# Edits to a minibinder against a DUF6036 domain-containing protein

The target was a DUF6036 domain-containing protein.

Target sequence: MALSRDDLILGLRQVVEYLRAAGEPGGIRIVGGAALSLRHFERGTTDDIDATVHPIEPAMQAAAEVAARNGWTTSWFNTAAAQFVPFAIAEWEPLYDDGEVSVWVASARMLLAMKLRASRPGRDDDDIANLLAICEVANSDDAGELYEEFYPGETLEPKAHRILNVIFAKGLPEIPEAPAAALI

Starting binder sequence: MEEEIERLHQEINSALFELETKFPKRMEASPNYGLALFFMSQFYKSGDPEYLEAALRALREIMR

Structure prediction before any mutation:
């Protein structure tokens, strides 16, 4: 299933509406391609919103109602990337906060570290190149330092180095323009 | 096993969220926060889920 930036905003707005109508609290912290589309640069569609949610049950119930309302799959909003969220240093940027319900996205630096750790998704090369430009990371040594800041005790794996070598050989793209503010 | 690791991460992230928003001074002052950081580092190196359990216990101690 392919979700546009407008679909993501609509879905998040509806999740917030549901939580508010139910009198439920909610902390939603978004990572992955959705975080890129919402805050950092224009890109194509994404398959889902991948987030950590606190508390889990009200937010996941709201997401299920939103899926039913819009004819989306229940996986449009999921928590599969929770295990990849950096523990030691997490950098969250606010999209929405009314004191009871809040929505954040991961910073460009944090998303770069997460993308470098995964290095498996097929089209991550373009996302990594844009993130390197945004973060002004110009070589593999600096990328490794950023990575180790978010994941102490780890080093970049060979697959991440292969992607970085190709990107740096071509030269970094121009820093992409941030999209318009997402109004949740 | 992978479902259990995912569940433990979800619980750890939830505990961190609560500490960061509701008890930040207690978190900063507690040696259990440093201990949780250490256990997470050991999990990143080893893949052993016992380190996730230990990190979660340390975080929960801060909230007691």
């Amino acid at each position: 299933m392919a979700l546009s930036r407008d679909d993501l905003i609509l879905g998040l707005r509806q999740v917030v509406e549901y939580l508010r109508a139910a009198g439920e609290p909610g902390g939603i912290r978004i990572v992955g391609g959705a975080a890129l589309s919402l805050r950092h640069f224009e890109r194509g569609t994404t398959d889902d919103i991948d987030a950590t949610v606190h508390p889990i049950e009200p937010a996941m119930q709201a997401a299920a109602e939103v899926a039913a309302r819009n004819g989306w799959t229940t996986s449009w909003f999921n928590t599969a990337a929770a295990q990849f969220v950096p523990f030691a240093i997490a950098e969250w940027e606010p999209l929405y906060d009314d004191g009871e319900v809040s929505v954040w996205v991961a910073s460009a630096r944090m998303l770069l570290a997460m993308k470098l750790r995964a290095s498996r998704p097929g089209r991550d090369d373009d996302d990594i190149a844009n993130l390197l430009a945004i973060c002004e990371v110009a070589n593999s040594d600096d990328a490794g330092e950023l990575y180790e800041e978010f994941y102490p005790g780890e080093t970049l794996e060979p697959k991440a180095h292969r992607i970085l070598n190709v990107i740096f050989a071509k030269g970094l793209p121009e820093i992409p323009e941030a999209p318009a503010a997402a109004l949740i | 096993m992978e479902e259990e690791i995912e569940r433990l991460h979800q619980e750890i992230n939830s505990a961190l969220f609560e500490l960061e928003t509701k008890f930040p001074k207690r978190m900063e002052a507690s040696p259990n926060y440093g201990l949780a950081l250490f256990f997470m580092s050991q999990f990143y190196k080893s893949g052993d889920p016992e380190y996730l359990e230990a990190a979660l216990r340390a975080l929960r101690e801060i909230m007691r």

All structures and binding outcomes here were predicted by computation, and none was measured.

Variant 1. L16M replaced a leucine in binder helix 1 that had no assignable contacts, since the starting design could not be placed reliably on the target. The edit tended to leave predicted binding alone, and the start remained the current lead. Methionine, another hydrophobic side chain, left the placement unresolved.

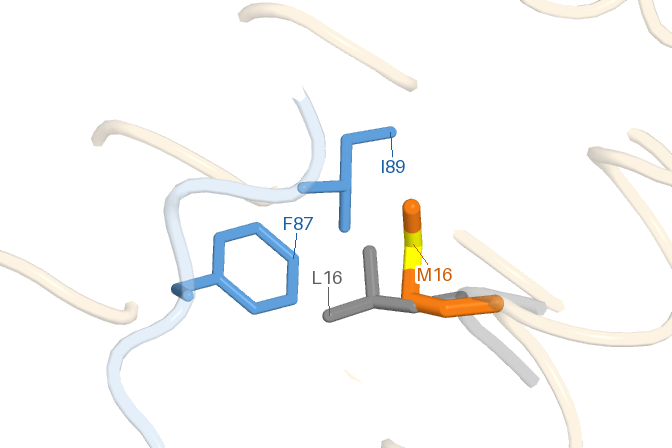
L16M with target F87 and I89, showing the old side chain in gray, the new one in orange and target residues in blue. Each close-up shows one of several predicted models, with close polar atoms joined by dashes; the text counts only contacts that most of the models share.

Variant 2. S14T added a methyl group to a helix 1 serine whose partners were likewise unknown. Predicted affinity for the target worsened, and the edit was dropped. The binder still had no dependable pose, so contacts could not explain this, though threonine's β-branch may have suited the helix poorly.

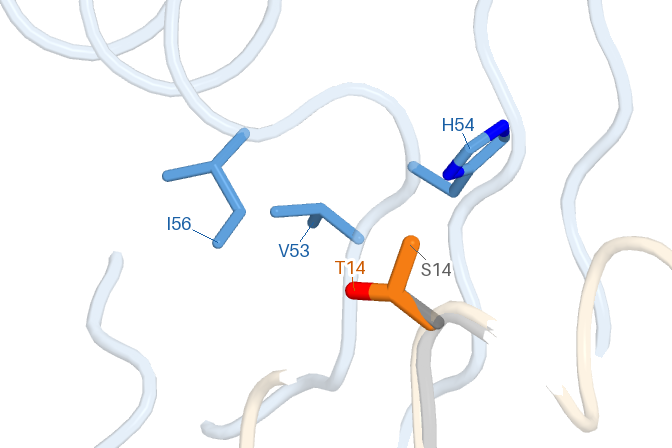
S14T with target V53, H54 and I56.

Variant 3. H9S replaced a helix 1 histidine, also without defined contacts. With it in place, the modeled binder appeared to outbind the current lead by a wide margin, and H9S was carried forward. The binder now had a defined pose, with S9 against target A82 and Q83. A small side chain probably let the helix approach where a ring would not fit.

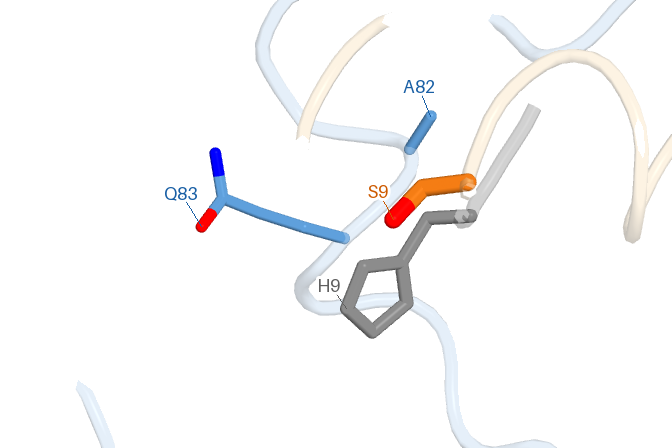
H9S with target A82 and Q83.

Variant 4. F17L removed a helix 1 ring that lay across target G26, G27, R29 and H54. The binder carrying it was predicted to underperform the current lead. L17 touched target G27, R29, V53 and H54 but missed G26, and new contacts from binder Q10 to target A82 and binder S14 to the target V53 backbone did not compensate. A flat ring probably covered the glycine stretch of strand better than a branched chain.

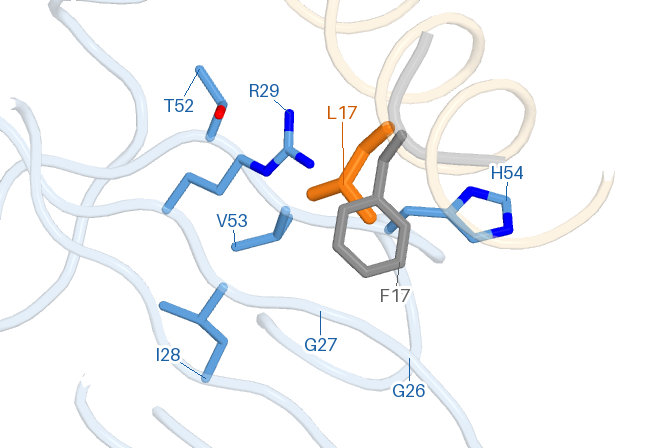
F17L with target G26, G27, R29, V53 and H54.

Variant 5. F17Y added a hydroxyl to that same ring over target G26, G27, R29 and H54. The variant's computed affinity sank below the current lead's, so F17 stayed. Y17 kept the last three contacts and hydrogen-bonded to the target G27 backbone, while binder Y44 gained target Y151 and E154. Like leucine, tyrosine lost target G26, suggesting that an unsubstituted ring sat best here.

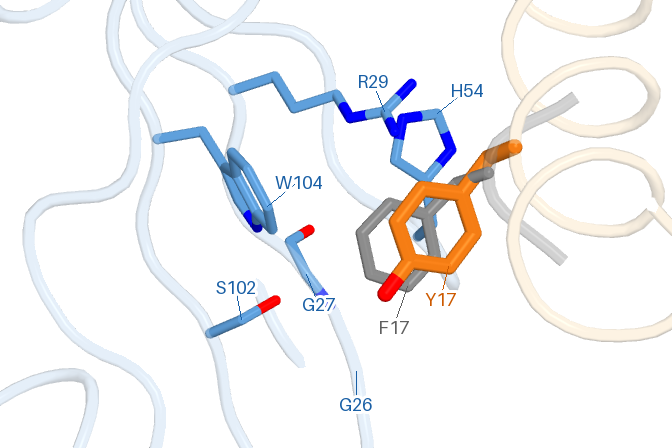
F17Y with target G26, G27, R29 and H54.

Variant 6. Q10E put a charge on a helix 1 residue that touched and hydrogen-bonded to target T79. The modeled complex suggested little change in binding, and Q10 was retained. E10 made the same contacts, probably because either side chain can accept a hydrogen bond from threonine. Elsewhere, target F87 gained binder N13 but lost binder A36, L37 and L59, and binder Y44 reached target Y151.

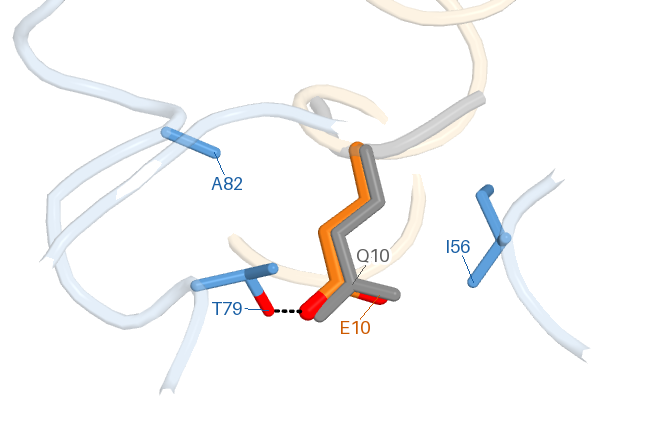
Q10E with target I56, T79 and A82.

Variant 7. M40D replaced a helix 3 methionine that rested against target F87. The edit sharply worsened predicted binding and was discarded. The binder could no longer be placed with confidence. Burying a short, charged side chain beside a phenyl ring was probably costly, and it also took away hydrophobic packing surface.

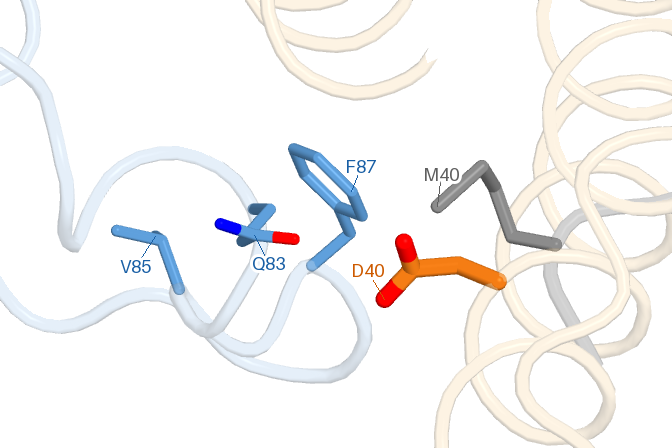
M40D with target Q83, V85 and F87.

Variant 8. L37Y and M40E in helix 3 and L59E in helix 4 changed three residues around target F87, with L37 also touching target A88. Predicted affinity worsened greatly, and none was kept. The binder shifted: Y37 met target P121, R162 and V166 and hydrogen-bonded to D125. E40 touched target P121 and formed salt bridges with K159 and R162, and E59 also paired with target R162. Binder I5 lost target Q83, and binder A36 lost target F87. The two acids may have spoiled the hydrophobic pocket for that ring, although no edit was isolated.

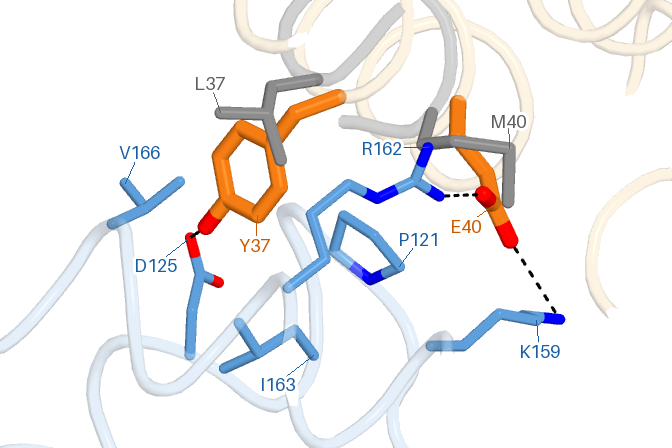
L37Y and M40E with target P121, D125, K159, R162 and V166, with the old binder laid onto the new pose.

Variant 9. L16K replaced the helix 1 leucine, which in the current lead leaned on target F87. With lysine in place, the binder was predicted to outbind the current lead and took its place. K16 still touched target F87 and added a hydrogen bond to its backbone. Its aliphatic stem plausibly stood in for leucine while its amine reached a carbonyl, an advantage at least in this background.

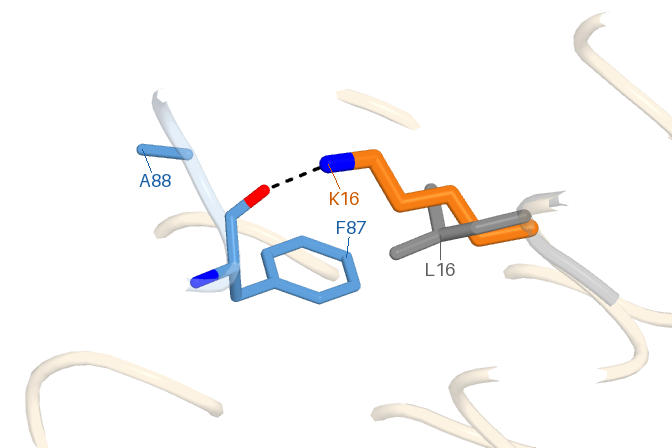
L16K with target F87 and A88.

Variant 10. E4R and N13F in helix 1 came with L37K in helix 3. E4 had no consistent partner, N13 touched target T52 and hydrogen-bonded to the target A82 backbone, and L37 lay against target F87 and A88. The binder carrying all three outperformed the current lead in predicted binding, and all were carried forward. R4 found no lasting contact, K37 kept leucine's partners, and F13 spanned target T52, V85, P86 and F87. Broader hydrophobic coverage was a plausible reason, but the gain could only be assigned to the group.

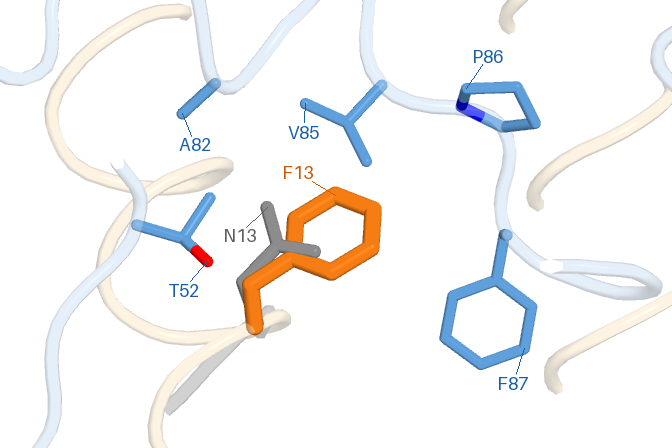
N13F with target T52, A82, V85, P86 and F87.

Variant 11. M40F put a ring in place of the helix 3 methionine beside target F87. The variant's expected affinity stayed about level with the current lead's, and M40 remained. F40 contacted the same ring, while binder E11 gained target I56 and binder K45 lost target G153. Together with M40D, this suggested that hydrophobic character mattered more here than exact shape.

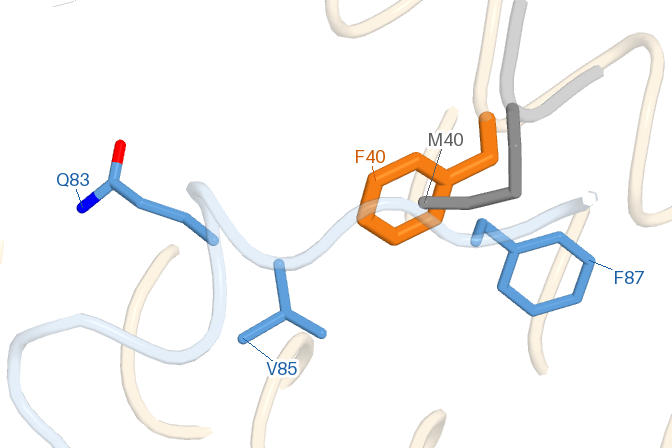
M40F with target Q83, V85 and F87.

Variant 12. E11N in helix 1 was combined with A36L and K45S in helix 3. E11 grazed target I56, A36 touched target F87, and K45 rested on target G153. The modeled complex suggested looser binding, and the edits were dropped. N11 remained marginal, S45 only brushed target G153 and E154, and L36 contacted target F87. That ring lost binder Y33 and K37 while gaining binder Y44, and binder K16 came near the like-charged target R29. Leucine may have crowded the pocket, but its effect could not be separated from the others.

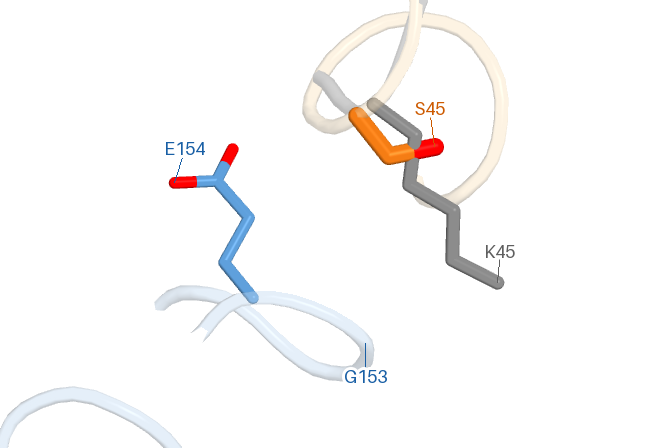
K45S with target G153 and E154.

Variant 13. K37A shortened the helix 3 lysine that lay along target F87 and A88. The edit tended to leave predicted binding alone, and K37 was retained. A37 still reached target F87 but not A88, suggesting that neither the latter contact nor the positive charge contributed much.

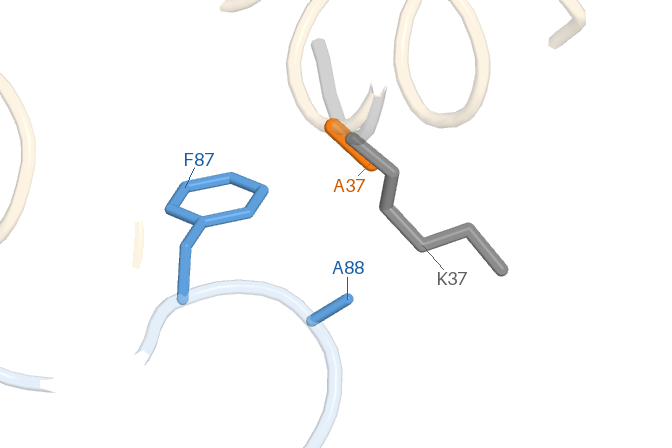
K37A with target F87 and A88.

Variant 14. F17Y and E18P in helix 1 came with L59F in helix 4. F17 covered target G26, G27, R29 and H54, E18 touched target H54, and L59 touched target F87. Predicted affinity fell steeply, and the current lead stood. No reliable pose remained from which to read contacts. Proline probably disrupted helix 1, but F17Y had already been unfavorable alone, and the bulkier F59 could also have contributed.

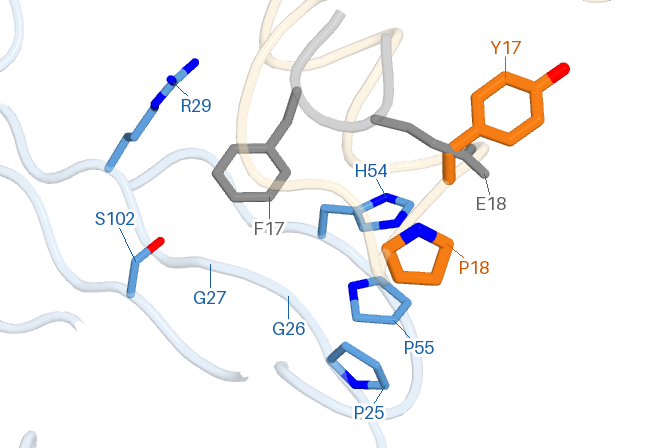
F17Y and E18P with target G26, G27, R29 and H54, with the variant laid onto the earlier design's pose.

Variant 15. Q10A, Y44R and A55T changed helices 1, 3 and 4, respectively. Q10 hydrogen-bonded to target T79, and A55 had no regular partner. Y44 touched target R117 and Y151, hydrogen-bonded to the backbone of target V85 and F87, and bonded to R117 through its own backbone. With these edits in place, the modeled binder appeared to outbind the current lead and replaced it. A10 only skimmed target I56, T79 and A82, while T55 joined the packing around target F87. R44 kept the bond to target V85 and lay against target Y151 and E154, though close to the positive R117. Binder F13 and S14 gained target A82 and H54, respectively, and binder K45 lost target G153. Closer seating of helix 1, a fuller pocket or arginine's attraction to target E154 could each have helped, but none of the edits was tested alone.

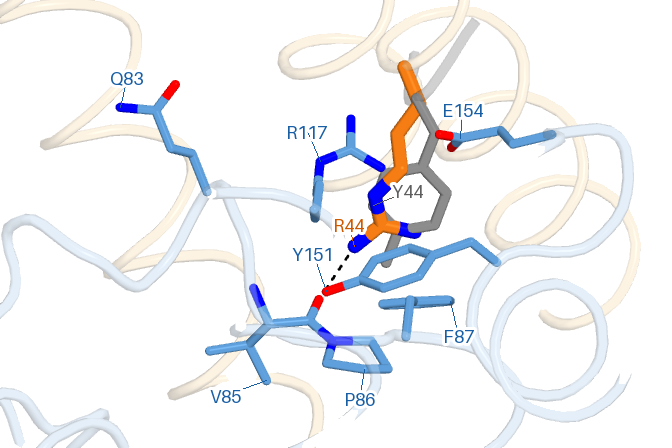
Y44R with target V85, F87, R117, Y151 and E154.

Variant 16. K16L restored leucine where the helix 1 lysine touched target F87 and hydrogen-bonded to its backbone. The binder carrying it roughly matched the current lead in predicted binding, so K16 stayed. L16 kept the packing without the hydrogen bond. Lysine's earlier advantage thus seemed to depend on context, and the intervening edits may have made its bond dispensable.

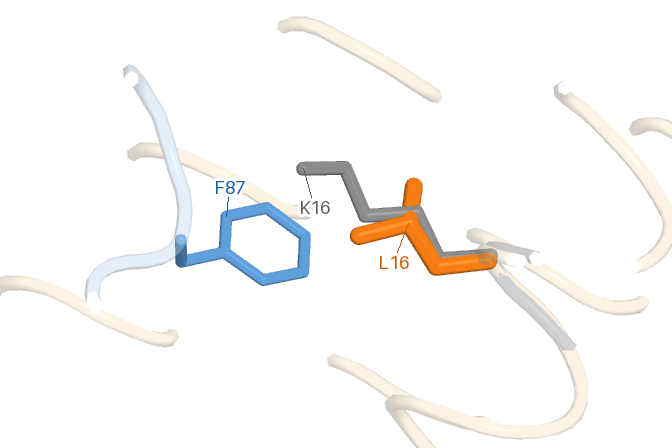
K16L with target F87.

The best design overall was variant 15, which carried E4R, H9S, Q10A, N13F, L16K, L37K, Y44R and A55T. It was predicted to bind far better than the start, with a confidently modeled interface.

Final binder sequence: MEERIERLSAEIFSAKFELETKFPKRMEASPNYGLAKFFMSQFRKSGDPEYLEATLRALREIMR

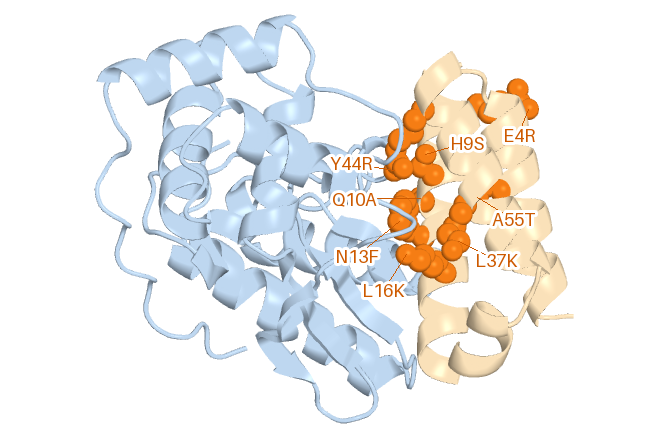
The whole final complex, with the target in pale blue, the binder in pale orange and side chains that differ from the start as orange spheres.

The predictions favored a binder that enclosed target F87 in a largely nonpolar pocket, built from binder I12, F13, K16, Y33, A36, K37, M40, T55 and L59. Binder position 40 called for a hydrophobic side chain, either methionine or phenylalanine. Position 16 ultimately accepted lysine or leucine, and position 37 lysine or alanine. Binder A10, F13, R44 and T55 were supported only as parts of combined edits, with R44 linking the target V85 backbone to the surface at Y151 and E154.

Along helix 1, the predictions favored a small residue at position 9 against target A82 and Q83, and phenylalanine at 17 over target G26 and G27. Polar contacts rounded out the final model, from binder E2 to target Q83, binder S14 to target H54 and binder E20 to target R29, although their contributions in this pose were untested.

The predictions disfavored aspartate at binder position 40, leucine or tyrosine at 17 and, in the starting background, threonine at 14. Combined edits also cautioned against acids in the pocket around target F87, extra bulk at binder position 36 and proline within helix 1. New hydrogen bonds or salt bridges did not by themselves ensure better predicted binding when existing packing was lost.